# Pairing a minibinder with the strand edge of prefoldin subunit 6

An exposed β-strand offers backbone hydrogen bonds that water already satisfies. A binder has to replace that water while fitting the surrounding side chains. On this target, probable prefoldin subunit 6 from Eumetazoa, the strand lies beside helices that mix hydrophobic residues with charges of both signs.

Target sequence: MADEVQKKLQKELEAFNGVQKEYHKAVAQKQQLDSQLNENKAVKEELLLLKKDAEVYKLIGPVLVKQDLEEARQNVAKRMEFINKEIKRTDGHISALENKQEALQENLNKLKNDLGKLKLKA

Starting binder sequence: MLTDEQIDEIYRLARAKREEIRREFGGDPEKLRRYMLASNFIVIVDDGRIELWLPAFLEEFLRQ

Co-folded model of the target and the binder:
């Protein structure tokens, strides 16, 4: 009885540690995505300040090559939409990990209590 | 339709910007190399004004 509770406790501790590692990894991913989103917001704001007839060139050595400003605006918007989707996915993953952590903590508390009761009877 | 005067201004601004980068990052050779050797400036002509941006800021979006 006490040996079975001890084995279950160890197994639940290993599961809890695994969830904690995944949680920290997901939070780090979220922070990176937030940073990428903020960078793209800055580019979007710079492109919005340009007038409709603004011209963009690339200076390659001595050569000026005209670039398509409307395509750049569209590409920033598409990249921001992709990043927002990834943020939503990561937030859902973090929420699921938080729920799993809570469940594992509750099980750990029960097993610790059970083990304490068995030690008193011994 | 850039005028000769606009082209001359672009080259003058590019030279000034490269000297600014050398002054700012000359103490860190790897940073200087990154900005100078990879840098083909983005030139914005807007409402009669000419601005130069570092390509790392906008180049990715102009290639797509």
């Amino acid at each position: 009885m006490a040996d079975e509770v001890q084995k279950k406790l160890q197994k639940e501790l290993e599961a809890f540690n695994g969830v904690q590692k995944e949680y920290h990894k997901a939070v780090a991913q979220k922070q990176q995505l937030d940073s990428q989103l903020n960078e793209n917001k800055a580019v979007k704001e710079e492109l919005l300040l340009l007038k409709k007839d603004a011209e963009v060139y690339k200076l390659i050595g001595p050569v000026l090559v005209k670039q398509d400003l409307e395509e750049a605006r569209q590409n920033v918007a598409k990249r921001m939409e992709f990043i927002n989707k990834e943020i939503k996915r990561t937030d859902g993953h973090i929420s699921a990990l938080e729920n799993k952590q809570e469940a594992l903590q509750e099980n750990l508390n029960k097993l610790k209590n059970d083990l304490g009761k068995l030690k008193l009877k011994a | 339709m850039l005028t000769d005067e606009q082209i001359d201004e672009i080259y003058r601004l590019a030279r000034a910007k490269r000297e600014e980068i050398r002054r700012e990052f000359g103490g860190d050779p790897e940073k200087l190399r990154r900005y100078m050797l990879a840098s083909n400036f983005i030139v914005i002509v807007d409402d009669g004004r000419i601005e130069l941006w570092l390509p790392a800021f906008l180049e990715e979006f102009l290639r797509q």

All structures here are computed, and every statement about binding describes predicted interface quality, untested by experiment.

In the 64-residue starting binder, Phe41, Val43 and Val45 of the first strand form backbone hydrogen bonds with target Leu59, Tyr57 and Glu55, respectively. Each variant is compared with its parent, the best design up to that point.

## The paired strand and its surroundings

F41R/F61W is predicted to weaken binding greatly. In the parent, binder Phe41 lies against target Leu59, while binder Phe61 in the third helix has no lasting partner. The variant cannot be placed reliably on the target. A charged arginine plausibly suits the leucine surface poorly, although the tryptophan may also contribute.

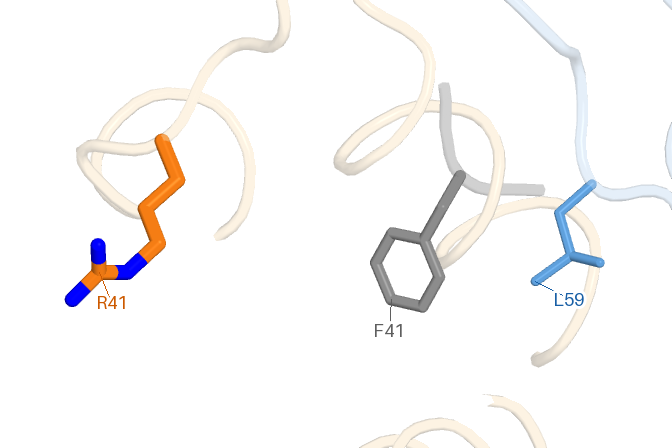
F41R beside target Leu59, overlaid on the parent's pose, with the old side chain gray, the new one orange and target residues blue. Each close-up shows one of several predicted models, with close polar atoms joined by dashes; some don't hold up in repeat predictions, and the text doesn't count them.

With D46N/W53F, the modelled interface improves. Binder Asp46, at the end of the first strand, sits near target Asp53; neutral asparagine removes that like-charge pairing and hydrogen-bonds to the backbone of target Leu49 and Lys51. On the second strand, Trp53 contacts target Glu46, whereas the smaller Phe53 also reaches target Glu39, Ala42 and Val43. The binder shifts, and its Ile44 trades target Leu50 for Glu46 and Leu47. Either mutation could drive the gain, and both are carried forward.

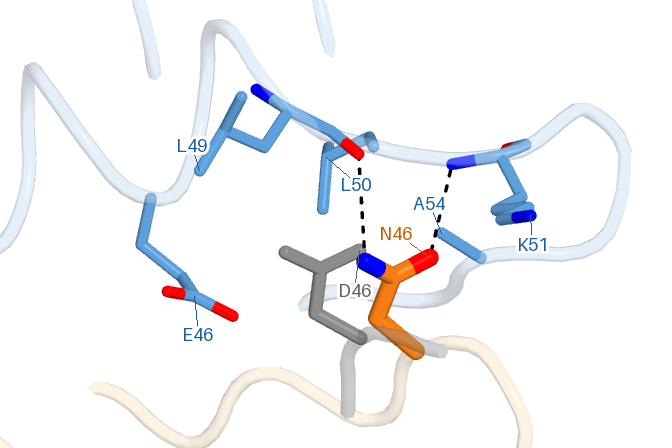
D46N among target Leu49, Leu50, Lys51 and Ala54, with the old binder overlaid on the new pose.

Predicted affinity decreases with K17H/N40L. Histidine in the first helix gives up the lysine's glancing contact with target Glu39, while Leu40 on the first strand settles against target Lys58 and Ile60. Farther along, binder Ile44 loses target Glu46 and Val56, and binder Asp47 loses target Lys51. These losses may outweigh the local gain.

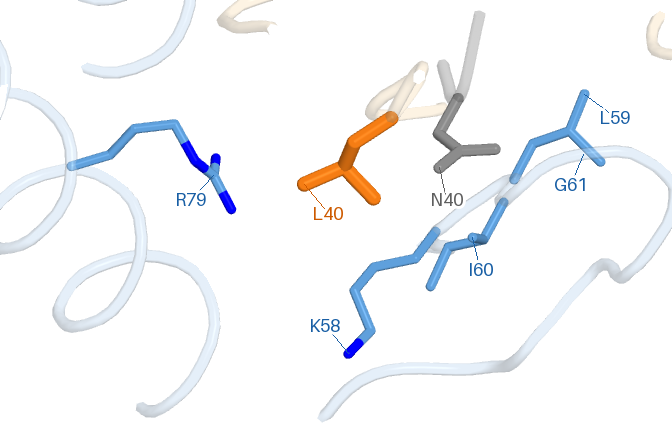
N40L near target Lys58, Leu59, Ile60 and Arg79.

I44W/N46F makes the modelled interface deteriorate sharply, leaving no dependable binding mode. Binder Ile44 normally fits among target Glu46, Leu47 and Val56, where tryptophan may be too bulky. Phenylalanine, meanwhile, cannot supply the side-chain hydrogen bonds of binder Asn46.

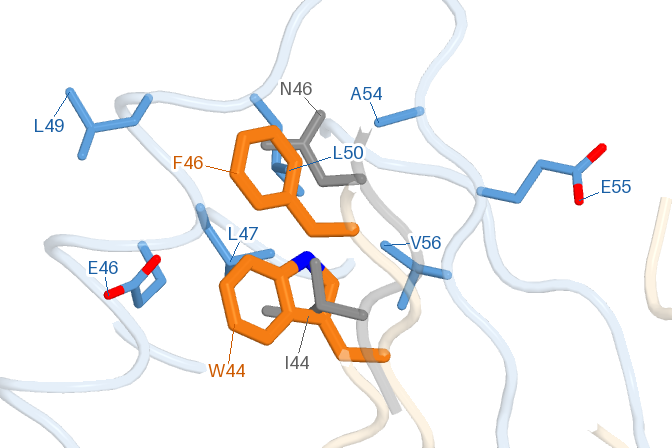
I44W/N46F with target Glu46, Leu47, Leu50 and Val56.

F41M/V43Y is predicted to diminish binding severely. Both positions belong to the binder's strand pairing, with Phe41 against target Leu59 and Val43 against target Tyr57. The variant's placement is uncertain. One possible cause is that replacing a compact, β-branched valine with tyrosine crowds the paired strands.

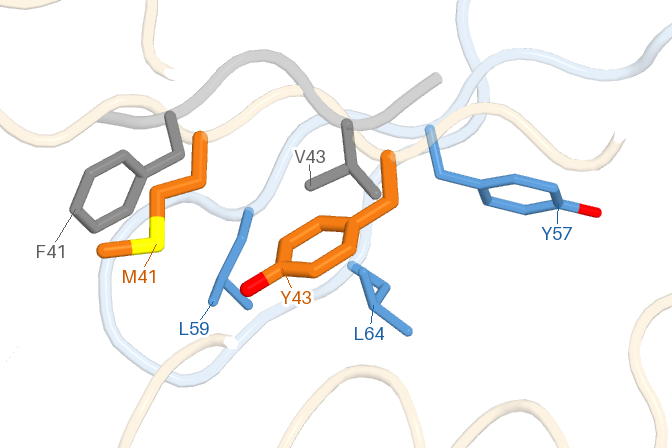
F41M/V43Y beside target Tyr57, Leu59 and Leu64.

For F41W/D47Q, predicted affinity decreases. Binder Trp41 keeps the backbone bond and side-chain contact with target Leu59, so a larger ring can be accommodated. In the loop after the strand, however, Gln47 only grazes target Lys51, which aspartate rests against. Binder Asn46 also loses its bond to that lysine's backbone, and binder Phe53 leaves target Glu39, suggesting a looser fit.

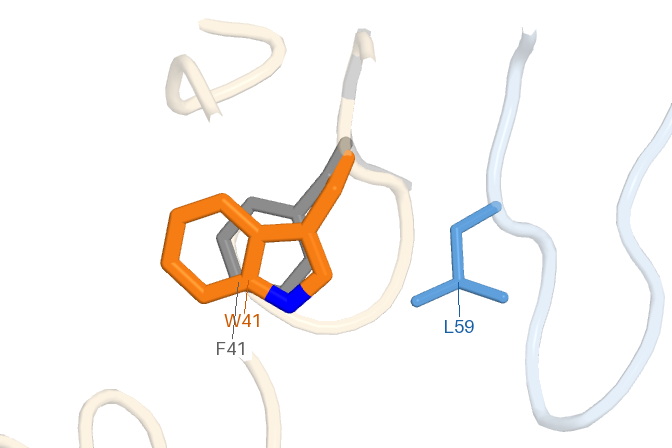
F41W next to target Leu59.

I44Q/E59S brings a steep decrease in predicted affinity, and no trustworthy pose emerges. Glutamine puts a polar amide where binder Ile44 meets target Leu47 and Val56. Serine removes the charge through which Glu59, in the binder's third helix, forms a salt bridge to target Arg79. Either loss could be responsible.

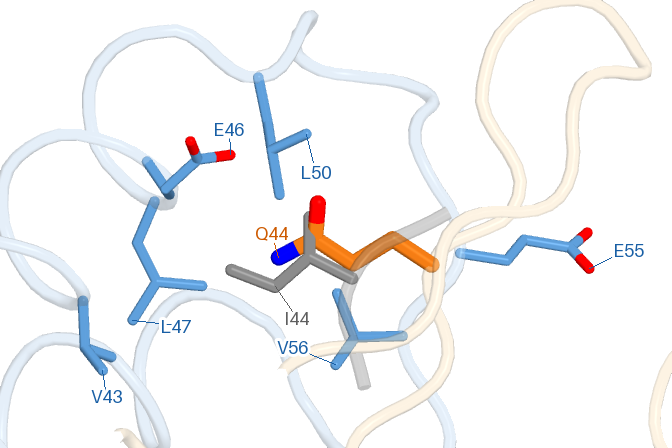
I44Q among target Glu46, Leu47, Leu50 and Val56.

The modelled interface deteriorates greatly with Y35T/N46Y. Tyr35 in the binder's second helix only brushes target Gln32, whereas binder Asn46 bonds to the backbone of target Leu49 and Lys51. Exchanging that small amide for a ring is the likelier cause, but the variant yields no reliable structure to check.

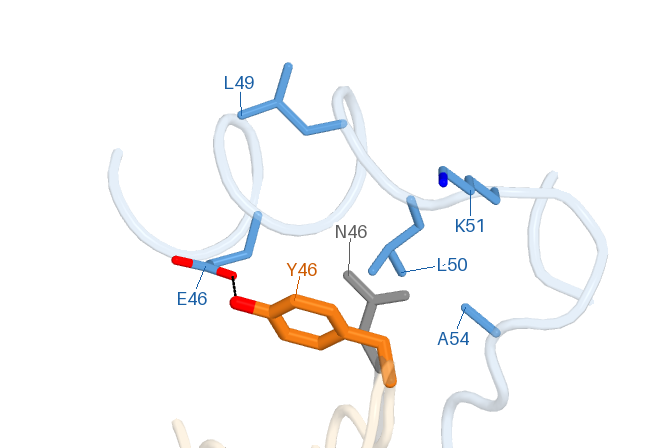
N46Y near target Leu49, Leu50, Lys51 and Ala54.

## The amino terminus, first helix and neighbouring strands

M1H/R18T/Y35Q/L52H is predicted to weaken binding drastically. In the parent, the backbone of binder Met1 bonds to target Glu55, and Arg18 in the first helix bonds to the backbone of target Gly61. Binder Tyr35 and Leu52 lightly touch target Gln32 and Glu39, respectively. Threonine may be too short to replace the arginine, but without a credible new pose the cause stays open.

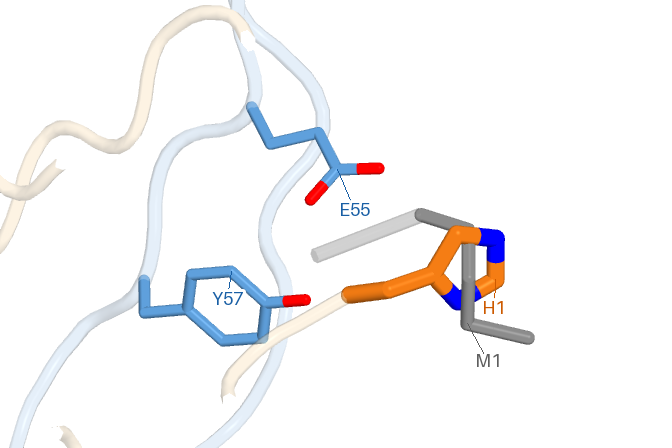
M1H beside target Glu55 and Tyr57.

M1G/K17R is predicted to strengthen binding. Binder Gly1 retains the bond to target Glu55, which needs only backbone. Binder Arg17 turns the lysine's marginal contact with target Glu39 into a salt bridge, plausibly because its guanidinium group reaches farther. That bridge is the likelier source of the gain, and both mutations enter the parent.

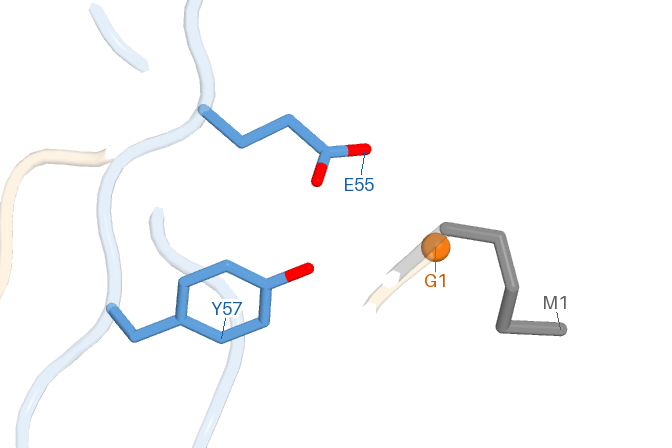
M1G with target Glu55 and Tyr57.

With Y11F/F41Y/N46I/E51D, predicted affinity decreases sharply, and the binder finds no convincing placement. Phe11 in the first helix lacks the hydroxyl with which tyrosine can bond to the backbone of target Pro62. Binder Ile46 likewise cannot replace asparagine's bond to target Lys51. Binder Tyr41 adds a hydroxyl near target Leu59, and Asp51 on the second strand preserves a negative charge near target Glu46. The lost hydrogen bonds are reasonable suspects.

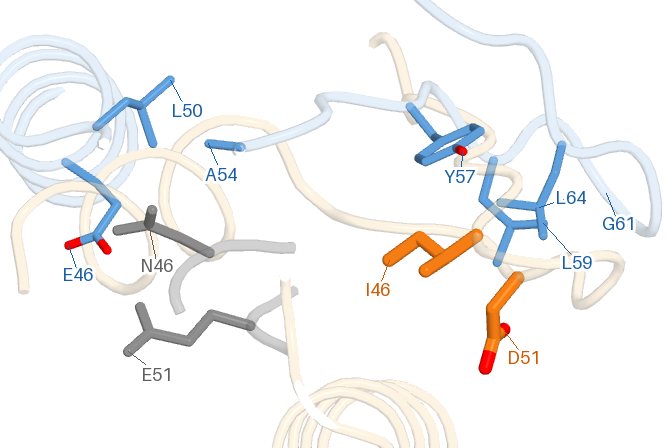
N46I and E51D overlaid on the parent's pose, with target Glu46, Leu50 and Ala54.

## Around the target's helices

Y11H/P55V/A56P/F61L is predicted to boost binding. On the binder's second strand, Val55 stays against target Arg79 but loses a backbone bond to target Asn40. Binder Pro56 nestles against target Gln36 and Arg79, where alanine makes little contact. In the third helix, Leu61 engages target Arg79 and Phe82, unlike the phenylalanine it replaces. Binder His11 still touches target Pro62 without the hydrogen bond, so that bond is dispensable here. Added nonpolar contact, including binder Ile7 against target Leu64, probably compensates. All four mutations are kept.

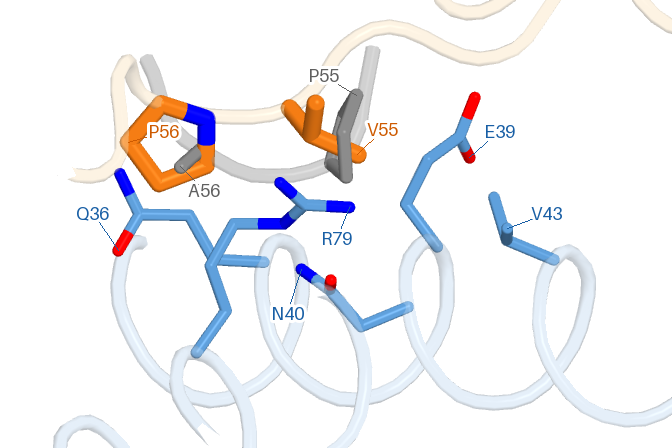
P55V and A56P near target Gln36, Asn40 and Arg79.

Predicted affinity increases with N40E/E51K. Binder Asn40 only skims the target strand, but Glu40 lies along target Lys58 and forms salt bridges with it and target Arg79. Binder Lys51 replaces a like-charge encounter with target Glu46 by a salt bridge. Better charge complementarity is the natural inference, though the shares cannot be separated. This variant becomes the parent.

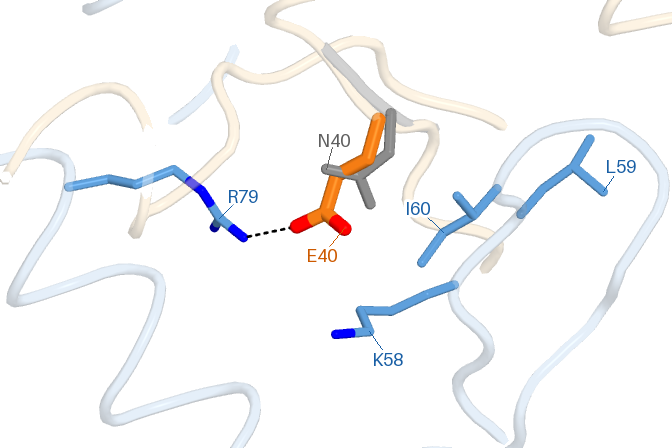
N40E beside target Lys58, Leu59, Ile60 and Arg79.

## The face of the target's strands

L2P/D47E leaves predicted affinity essentially unchanged. Both binder loop positions keep their partners: Pro2 meets target Tyr57, and Glu47 meets target Lys51. Binder Val43 moves its side-chain contact from target Tyr57 to Leu64, and binder Phe53 loses target Glu46. The parent is retained.

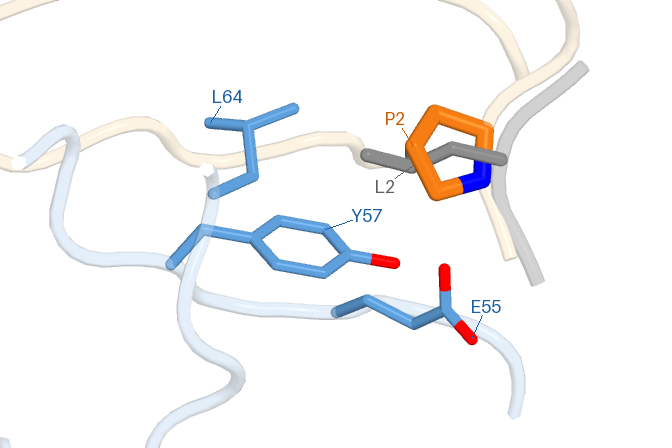
L2P with target Glu55, Tyr57 and Leu64.

The modelled interface holds roughly steady with L2P/A14H. Binder Pro2 again rests on target Tyr57, and the same changes recur at binder Val43 and Phe53. His14 in the first helix contacts target Leu59 more fully than alanine does, and binder Asp47 gains a salt bridge to target Lys51. Extra contacts need not bring a net benefit, and neither mutation is kept.

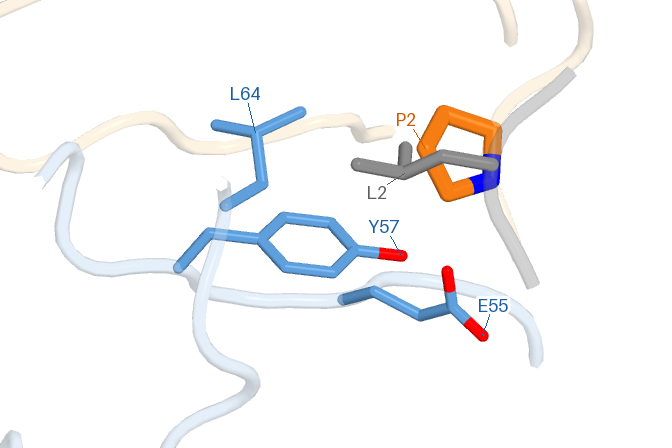
L2P in this variant, near target Glu55, Tyr57 and Leu64.

## Both binder strands and the carboxyl end

F41M/L54N/P56D/Q64L is predicted to diminish binding. Binder Met41 preserves the pairing with target Leu59, which hints that V43Y matters more in the earlier F41M/V43Y result. Binder Asn54 and Asp56 gain backbone bonds to target Gln36, but positions 56 and 61 both lose target Arg79. Binder Leu58 slides from target Asn75 and Lys78 to Ile83, and terminal Leu64 drops glutamine's faint contact with target Phe82. Losing the rigid proline may let the third helix move.

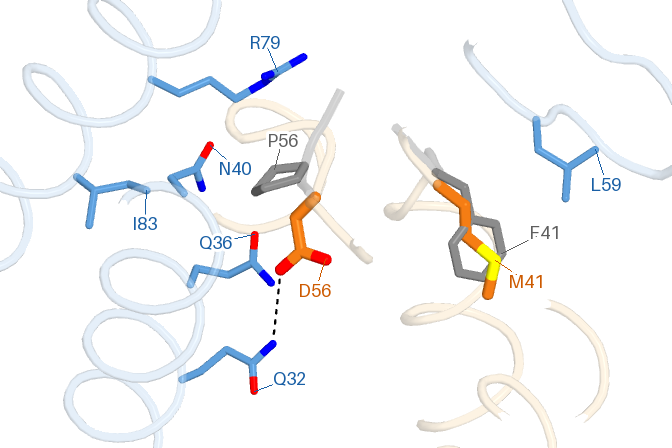
P56D and F41M with target Gln36, Leu59 and Arg79.

With H11W/I44A/F53I/Q64I, the modelled interface deteriorates markedly. Binder Trp11 adds target Leu59 to its Pro62 contact, while binder Ile64 finds no steady partner. Binder Ala44 touches only target Leu50, abandoning Glu46, Leu47 and Val56, and binder Ile53 loses target Glu39 and Ala42. The binder repositions, breaking the bridges from its Arg17 to target Glu39 and its Glu40 to target Arg79. The smaller side chains at 44 and 53 probably underfill the centre of the interface.

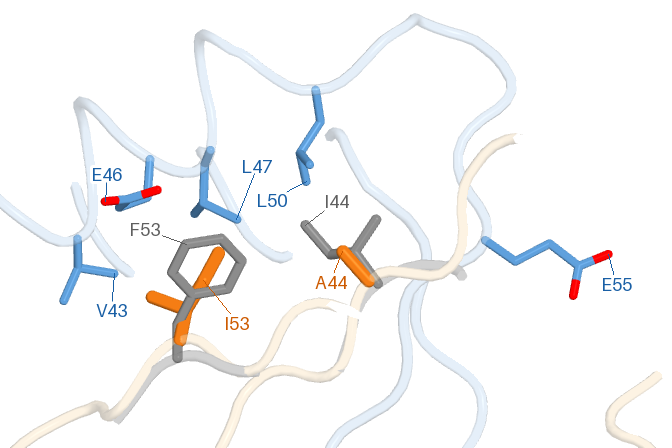
F53I and I44A near target Val43, Glu46, Leu47 and Leu50, with the old binder overlaid on the new pose.

## The whole interface

The best design carries M1G/Y11H/K17R/N40E/D46N/E51K/W53F/P55V/A56P/F61L. Its interface is modelled with confidence, and its predicted binding is far stronger than that of the starting design.

Final binder sequence: GLTDEQIDEIHRLARARREEIRREFGGDPEKLRRYMLASEFIVIVNDGRIKLFLVPFLEELLRQ

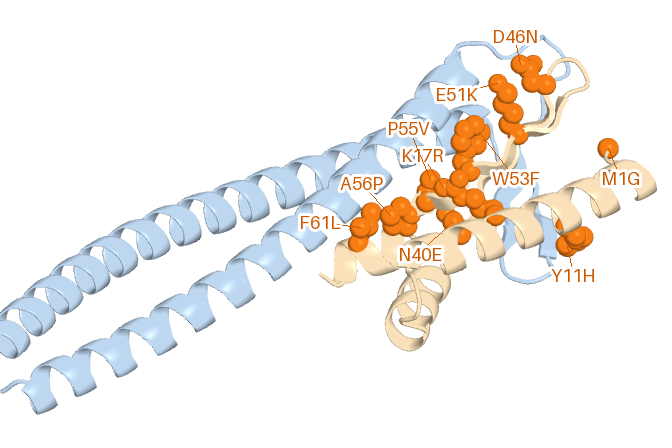
The final complex, with the target pale blue, the binder pale orange and side chains that differ from the start as orange spheres.

The predictions favor a binder strand paired with target Glu55, Tyr57 and Leu59, carrying Phe41, Val43 and Val45. Beside it they favor a medium-sized hydrophobic residue at binder position 44, a small neutral hydrogen-bonding residue at 46, and phenylalanine at 53 against the target helix. Binder Val55, Pro56 and Leu61 provide nonpolar cover around target Arg79. Charges do best when matched locally: binder Arg17 to target Glu39, binder Glu40 to target Lys58 and Arg79, and binder Lys51 to target Glu46.

Because the mutations come in groups, preferences at single positions remain inferences. With that caution, the predictions argue against replacing binder Phe41, enlarging Val43, putting a very large, very small or polar residue at 44, placing an aromatic or branched hydrophobic residue at 46, or leaving acidic side chains facing the target's own.